Biochemist: The target is a putative addiction module antidote protein from Gammaproteobacteria: MARNVRATHNEHLRDPEIAAEYLSEALQDGEAAVILMALRNIAEAQEDGISGLAQRSELGRESMYKMLSAAGNPKLSSFTKVIRGLGLKLKVESDFEHRPAI

The starting binder is this nanobody, numbered sequentially: EVQLLESGGGEVQPGGSLRLSCAASGFTISDYIMSWYRQAPGKQREWVSTILRLGFTLYAESVKGRFTISRDNAKNTLYLQMSSLRAEDTAVYYCAKKLRGPGDSSRSSGSLYYWGQGTLVTVKP

This is the structural model for those sequences.
Amino acid sequence: MARNVRATHNEHLRDPEIAAEYLSEALQDGEAAVILMALRNIAEAQEDGISGLAQRSELGRESMYKMLSAAGNPKLSSFTKVIRGLGLKLKVESDFEHRPAI
Amino acid sequence: EVQLLESGGGEVQPGGSLRLSCAASGFTISDYIMSWYRQAPGKQREWVSTILRLGFTLYAESVKGRFTISRDNAKNTLYLQMSSLRAEDTAVYYCAKKLRGPGDSSRSSGSLYYWGQGTLVTVKP
């Protein structure tokens, strides 16, 4: 069920269940800028801020900010470190109904 | 047939406001990730804002706090409320529907998005 009233208040992104749904949908979009900005919004919502998340992810604070910009191009290892630092995990599912015809 | 029709562009002074509309037909906008992009003369197309199916919103840093994306599901219409406009906001603005994959009704698209025709926003220097 869609809940559009909360779209403008990123405070709800502290809730790990909401953060997981949000990031999962941004990943489904596939544009790097959308994905990285979604991740930045989650990072900014953390109680210990981006600095605390950077520490939990074993990344530098300035590196975190640069990586999470819309023009960022993080290494895969940095991305997975941030996911782990957020207490999230990545899961790949089959998209059976929309597979390429090849 | 999918159609996206942008409107609401025009000329505006710096600091002014405009509301862009994108009337959608052939699909239900709440079932898709919807975005605004813009393209200034001589530049590559730039992401502006996205509204997710769940209603969460995302903004490019250059527009955060000034632009608001929204949708009206009863009218099947996407909006971009723009305020505090600057000269660098001058561009053709495009409404974009995310393609769901090869089985989507888009047939020969080479992109991840179906695009409208665009509406020109000019912010005077």
């Amino acid at each position: 069920m869609a809940r559009n009233v909360r779209a403008t208040h990123n405070e709800h992104l502290r809730d790990p269940e909401i953060a997981a749904e949000y990031l999962s949908e941004a990943l489904q979009d596939g544009e790097a800028a959308v994905i990285l900005m979604a991740l930045r919004n989650i990072a900014e919502a953390q109680e210990d801020g981006i600095s605390g998340l950077a520490q939990r992810s074993e990344l530098g604070r300035e590196s975190m900010y640069k990586m999470l910009s819309a023009a960022g191009n993080p290494k895969l290892s940095s991305f997975t470190k941030v996911i782990r630092g957020l207490g999230l995990k990545l899961k790949v599912e089959s998209d059976f109904e929309h597979r390429p015809a090849i | 047939e999918v159609q996206l029709l942008e409107s609401g562009g025009g000329e505006v002074q710096p600091g002014g406001s405009l509301r862009l509309s994108c009337a959608a037909s052939g699909f239900t906008i709440s079932d898709y990730i919807m975005s605004w992009y813009r393209q200034a003369p001589g530049k590559q197309r730039e992401w502006v804002s996205t509204i997710l199916r769940l209603g969460f919103t995302l903004y490019a840093e250059s527009v955060k706090g000034r632009f608001t994306i929204s949708r009206d599901n009863a009218k099947n219409t996407l909006y971009l409320q723009m305020s505090s406009l600057r000269a660098e906001d001058t561009a053709v603005y495009y409404c974009a529907k995310k393609l769901r994959g090869p089985g989507d009704s888009s047939r020969s698209s080479g992109s991840l998005y179906y695009w409208g025709q665009g509406t020109l926003v000019t912010v005077k220097p």

Structural biologist: Every structure and outcome here is computed, and none is confirmed by experiment.

Biochemist: What does Leu54Tyr do to the binder?

Structural biologist: It ranks worse. Leu54, in CDR2, rests against target Glu21 and makes a backbone hydrogen bond to Glu25. With tyrosine, the binder cannot be placed reliably; perhaps a rigid ring fits poorly here. The starting design remains our reference.

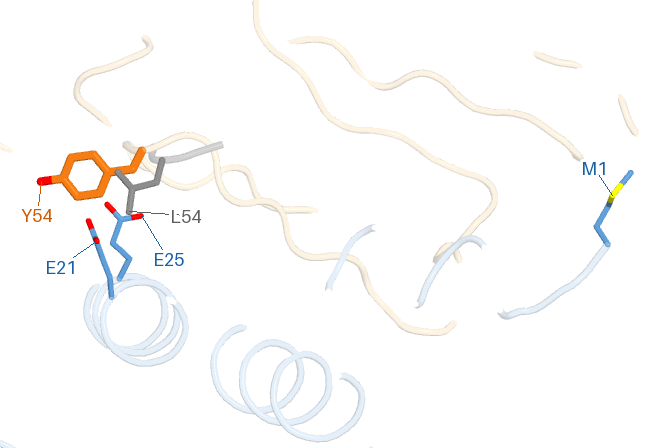
Leu54Tyr, with the old side chain gray, the new one orange and target residues, including Glu21 and Glu25, blue. Only one of the repeated predictions is pictured each time, with dashes for its possible hydrogen bonds; the description keeps to bonds found in a majority of the models.

Biochemist: And Gly103Asn, in CDR3?

Structural biologist: Predicted binding is about the same. Glycine has no steady partner, and asparagine only grazes target Glu97 and His98. The change is dropped.

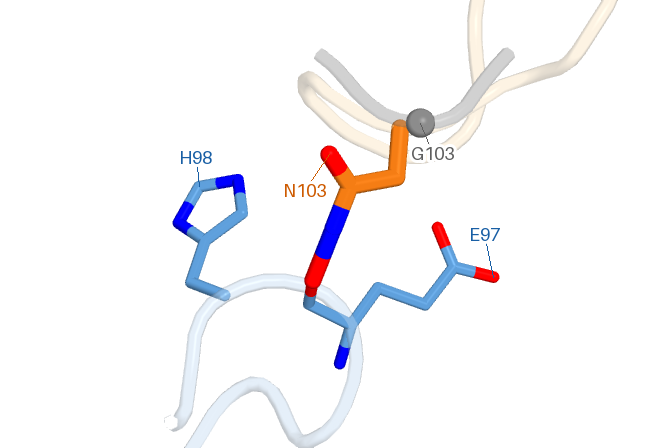
Gly103Asn with target Glu97 and His98.

Biochemist: What about Leu54Trp, Leu58Tyr and Tyr59Phe together?

Structural biologist: Predicted affinity decreases sharply. In the reference, Leu54 meets target Glu21, Leu58 lies against Tyr22, Met37 and Ala38, and Tyr59 brushes Met37. The new complex is too uncertain to single out any of these CDR2 changes.

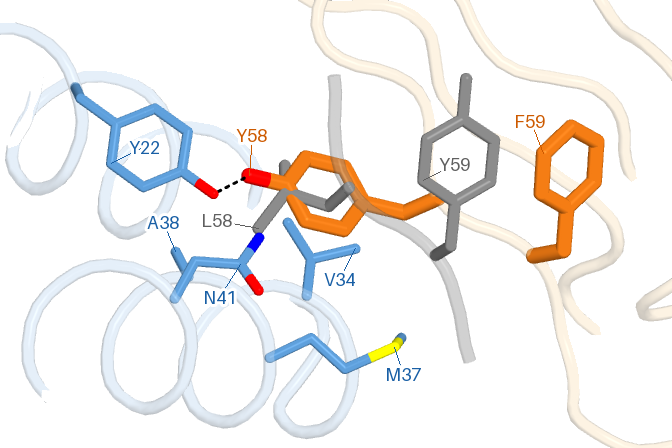
Leu58Tyr and Tyr59Phe with target Tyr22, Met37 and Ala38.

Biochemist: Suppose Leu58Tyr comes with Leu52Ile.

Structural biologist: That ranks far worse, again without a dependable pose. Both original leucines touch target Tyr22, and Leu52 also meets Glu25. Altered branching or an added hydroxyl might disturb that packing.

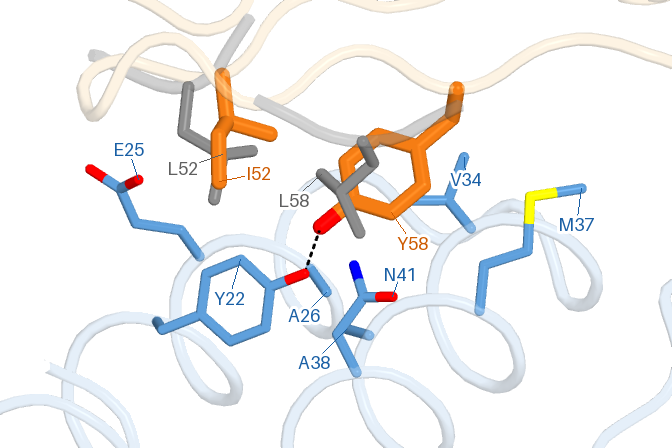
Leu58Tyr and Leu52Ile with target Tyr22, Glu25 and Met37.

Biochemist: How does Leu58Phe fare?

Structural biologist: Predicted binding is stronger, making this the reference. Phenylalanine keeps leucine's contacts and adds target Val34, suggesting that a ring without a hydroxyl suits this hydrophobic patch. The pose shifts: binder Tyr37 and Trp47 reach target Glu31, while binder Phe56 leaves target Ile18.

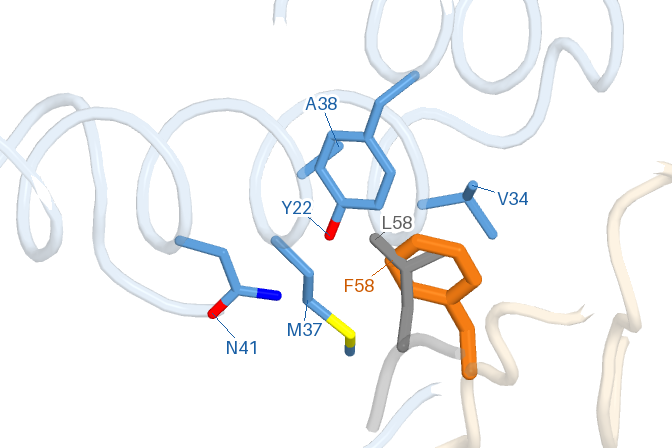
Leu58Phe with target Tyr22, Val34, Met37 and Ala38.

Biochemist: And Lys98Ala with Leu99Phe, in CDR3?

Structural biologist: That is expected to be a much weaker binder, and its placement is uncertain. Lys98 forms a salt bridge with target Asp29 and hydrogen-bonds to its backbone, while Leu99 has no regular partner. Alanine cannot replace those bonds, though the added phenylalanine could also contribute.

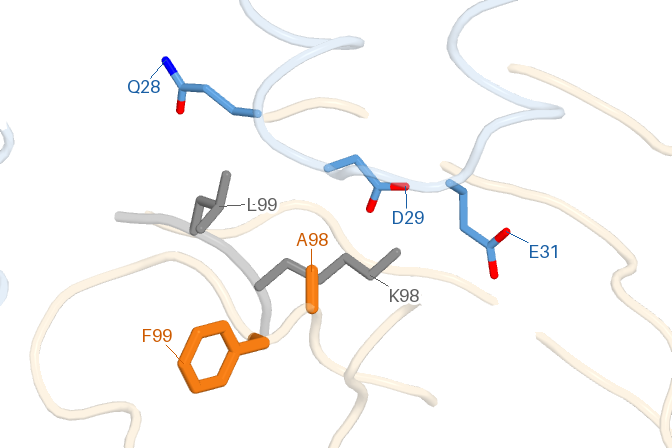
Lys98Ala and Leu99Phe with target Gln28, Asp29 and Glu31.

Biochemist: What comes of Leu54Met with Tyr59Glu?

Structural biologist: Predicted affinity increases, and both enter the reference. Met54 retains leucine's packing against target Glu21, Tyr22 and Glu25, and regains the backbone hydrogen bond to Glu25. Binder position 59 only skims target Met37 either way. Methionine's flexibility may help, but this round doesn't separate the changes.

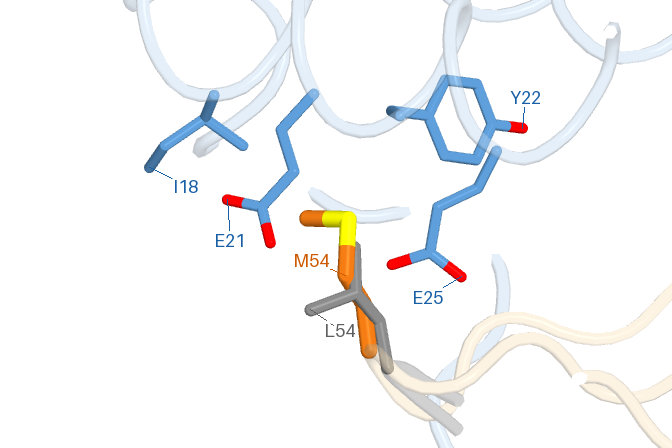
Leu54Met with target Glu21, Tyr22 and Glu25.

Biochemist: What about Lys98Thr?

Structural biologist: It ranks about level, so lysine stays. Threonine hardly reaches target Asp29, and binder Thr50 loses that residue too. In the shifted pose, however, binder Tyr113 hydrogen-bonds to Asp29 and binder Arg100 meets target Gln28, possibly compensating.

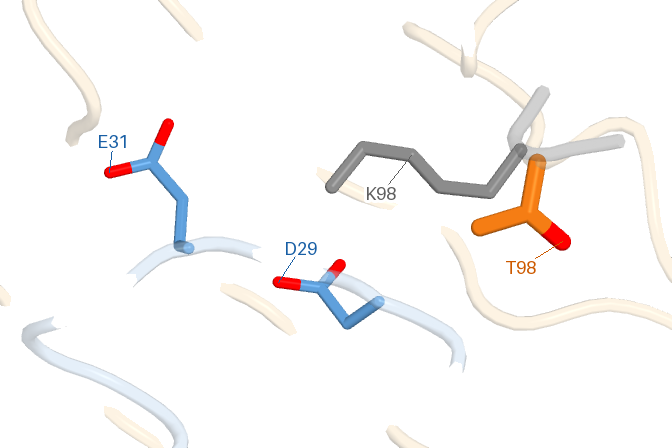
Lys98Thr with target Asp29 and Glu31.

Biochemist: And Tyr113Lys, also in CDR3?

Structural biologist: Predicted affinity is essentially unchanged. Tyrosine only brushes target Asp29 and Glu31, and lysine finds no lasting partner as the pose shifts, so little seems lost or gained. The reference stands.

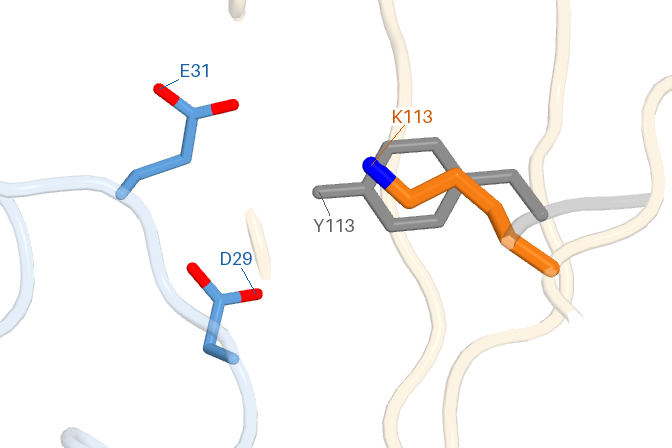
Tyr113Lys with target Asp29 and Glu31.

Biochemist: What happens with Met54Gly?

Structural biologist: Predicted binding is far weaker, and no reliable arrangement emerges. Glycine removes the side chain lying against target Glu21, Tyr22 and Glu25, and may also loosen CDR2.

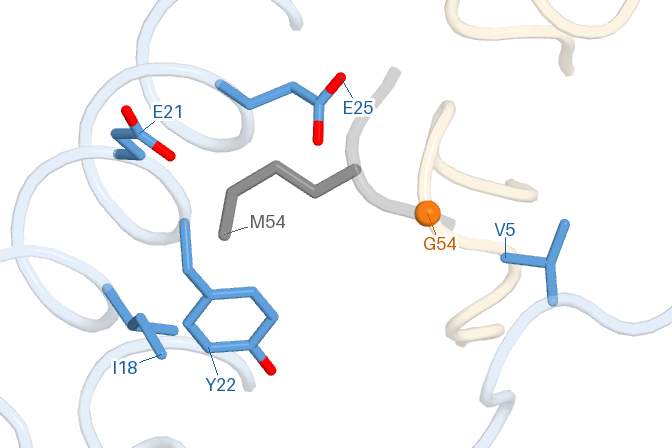
Met54Gly with target Glu21, Tyr22 and Glu25.

Biochemist: How about Phe58Ile with Lys98Asp?

Structural biologist: The pair ranks about the same and isn't kept. Ile58 loses target Val34, and Asp98 replaces the salt bridge to target Asp29 with a nearby like charge. Both look costly, but a shift brings binder Phe56 onto target His12 and Ile18 and gives binder Thr57 a backbone hydrogen bond to Tyr22, perhaps offsetting them.

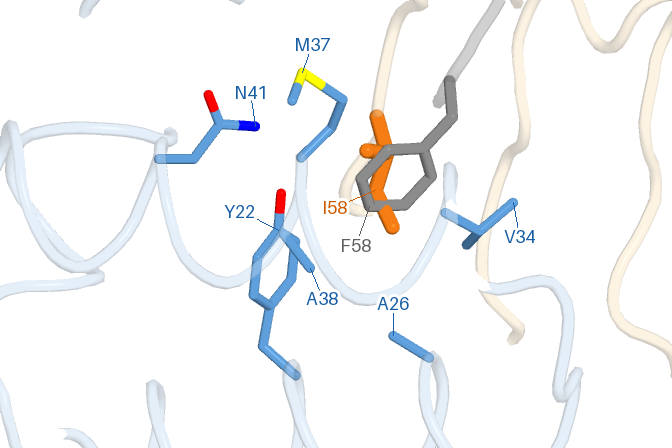
Phe58Ile with target Tyr22, Val34, Met37 and Ala38.

Biochemist: And Tyr32Glu, Lys98Thr and Tyr113Lys together?

Structural biologist: This is expected to be a stronger binder and becomes the reference. The pose shifts, and target Asp29 now takes a hydrogen bond from Thr98 and a salt bridge from Lys113, while losing binder Thr50. Neither change helps alone, so they may cooperate. Glu32, in CDR1, has no steady contact, like the tyrosine before it, but could still contribute.

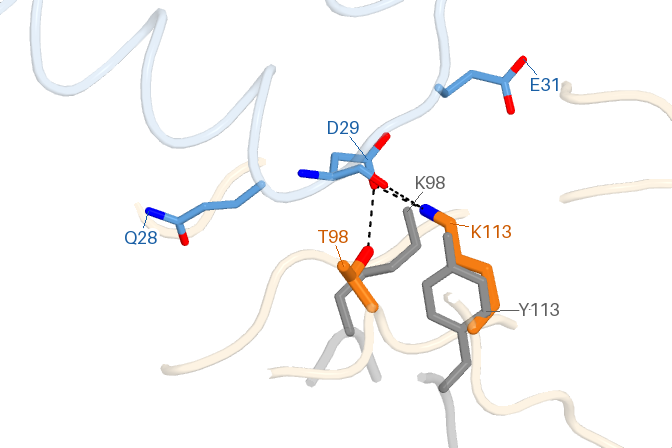
Lys98Thr and Tyr113Lys with target Gln28, Asp29 and Glu31.

Biochemist: What of Met54Gly, Phe58Leu and Thr98Asp?

Structural biologist: The design ranks far worse and sits differently. Gly54 keeps only the backbone bond to target Glu25, Leu58 loses Tyr22 and Val34, and Asp98 lets go of Asp29. Lost packing and charge repulsion are both plausible causes.

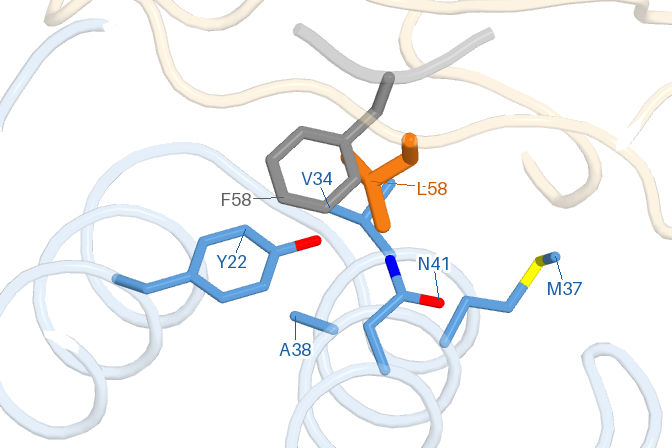
Phe58Leu with target Tyr22, Val34, Met37 and Ala38.

Biochemist: And a round with Ser35Asn, Arg53His and Met54Phe?

Structural biologist: Predicted affinity decreases greatly. His53 still touches target Glu25 but lacks arginine's salt bridge to it and hydrogen bond to Gln28. Phe54 loses target Glu21 and Tyr22. Binder position 35 only grazes target Asp29 either way, so the CDR2 losses seem the likelier explanation.

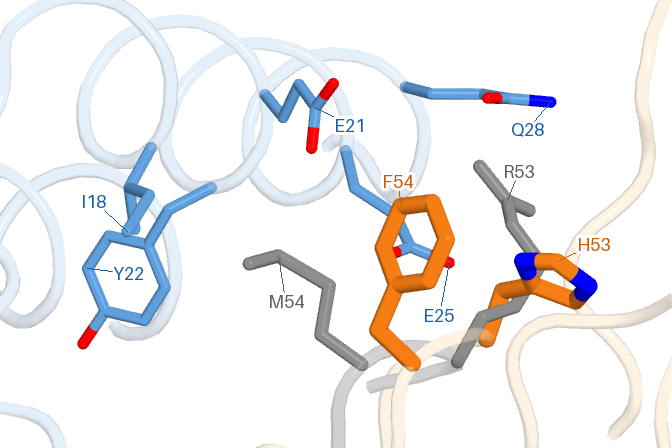
Met54Phe and Arg53His with target Glu21, Tyr22, Glu25 and Gln28.

Biochemist: What does Gly101Asn do?

Structural biologist: Predicted binding hardly moves, and glycine stays. This CDR3 position trades a backbone hydrogen bond to target Asp95 for a glancing contact, suggesting the bond matters little.

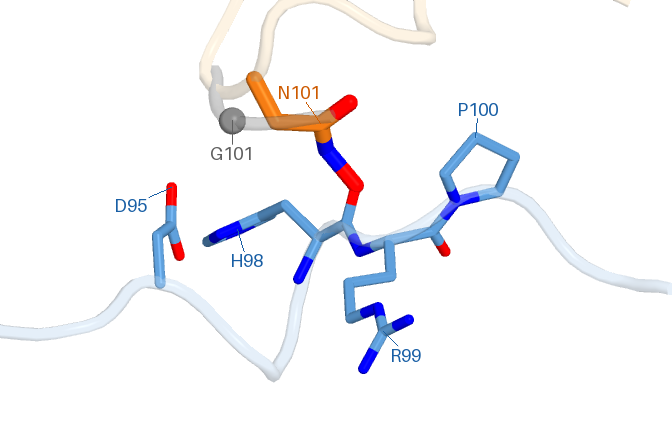
Gly101Asn with target Asp95 and His98.

Biochemist: How do Met54Arg, Thr98His and Gly103Tyr fare?

Structural biologist: Together they rank far worse. Arg54 forms a salt bridge with target Glu21 but loses methionine's packing. His98 hydrogen-bonds to the backbone of target Gln28 and Asp29, and Tyr103 settles against the target's own His98. Given those gains, the contacts don't clearly explain the result, though the lost packing may matter.

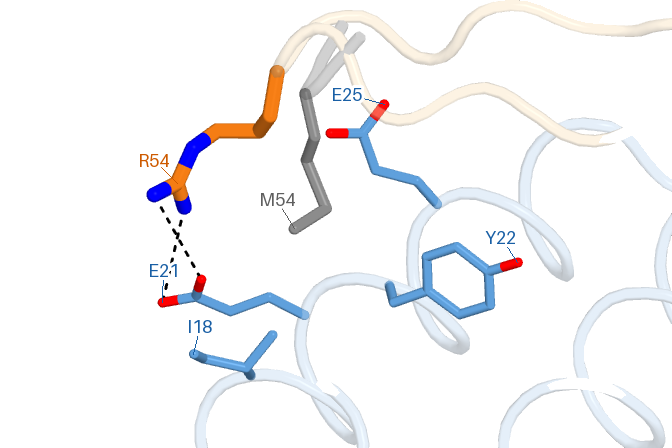
Met54Arg with target Glu21, Tyr22 and Glu25.

Biochemist: And Ile33Lys, in CDR1?

Structural biologist: Predicted binding is much weaker. Isoleucine nestles against target Glu25, Gln28 and Asp29. Lysine gains a salt bridge to Asp29 and a hydrogen bond to Glu25's backbone, but packs only against Asp29, and binder Arg53 loses its bond to Gln28. Charge pairing apparently cannot replace the nonpolar fit.

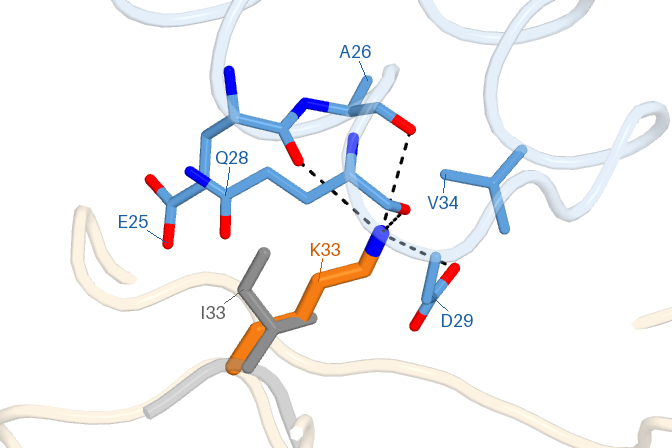
Ile33Lys with target Glu25, Gln28 and Asp29.

Biochemist: What about Leu52His, Met54Val and Pro102Ala?

Structural biologist: Predicted affinity decreases steeply. The binder adopts another pose, with positions 52 and 54 leaving target Tyr22 and Glu25: His52 moves to Ile18 and Glu21, and Val54 to His12 and Ile18. Ala102 loses proline's contact with target Phe96. The more polar histidine and shorter valine may fit the original site poorly, but no change is isolated.

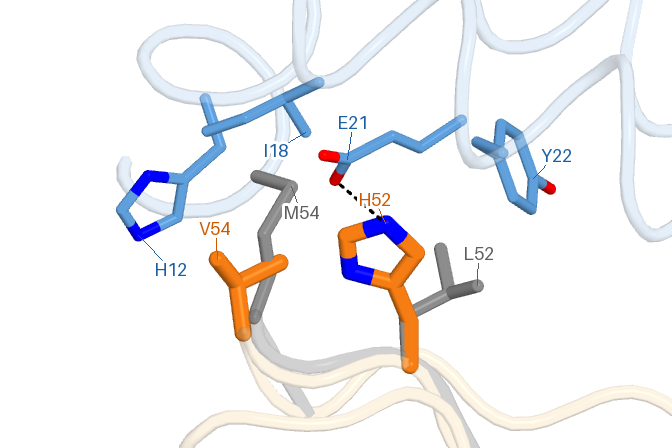
Met54Val and Leu52His with target His12, Ile18, Glu21 and Tyr22, the old binder laid onto the new pose.

Biochemist: Which design is best overall?

Structural biologist: The one carrying Tyr32Glu, Leu54Met, Leu58Phe, Tyr59Glu, Lys98Thr and Tyr113Lys. It ranks far better than the start, with a confidently predicted interface: EVQLLESGGGEVQPGGSLRLSCAASGFTISDEIMSWYRQAPGKQREWVSTILRMGFTFEAESVKGRFTISRDNAKNTLYLQMSSLRAEDTAVYYCAKTLRGPGDSSRSSGSLKYWGQGTLVTVKP

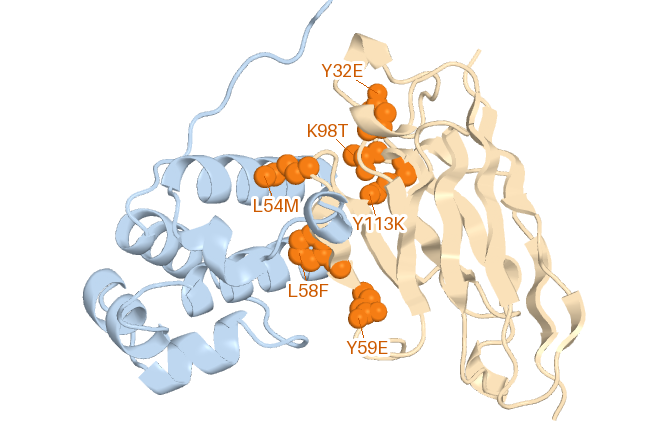
The final complex, target pale blue and binder pale orange, with side chains that differ from the start as orange spheres.

Biochemist: So what does this target want from a binder?

Structural biologist: The predictions favor nonpolar packing along its helices, with polar partners for its acidic residues. Binder Phe58 and Trp47 cover the patch around target Val34 and Met37. Leu52 and a flexible Met54 lie against target Tyr22 and Glu25, with Ile33 alongside. Positively charged Arg53 pairs with target Glu25, Tyr37 hydrogen-bonds to Glu31, and Thr98 and Lys113 together hold Asp29.

They disfavor glycine or tyrosine at binder position 54 and lysine at 33. Tyrosine at 58, other rings or arginine at 54, and replacements at 52 or 53 also look risky, though these appear only in combinations. Single changes at 101 and 103 make little difference, and a new salt bridge seems a poor trade for existing packing.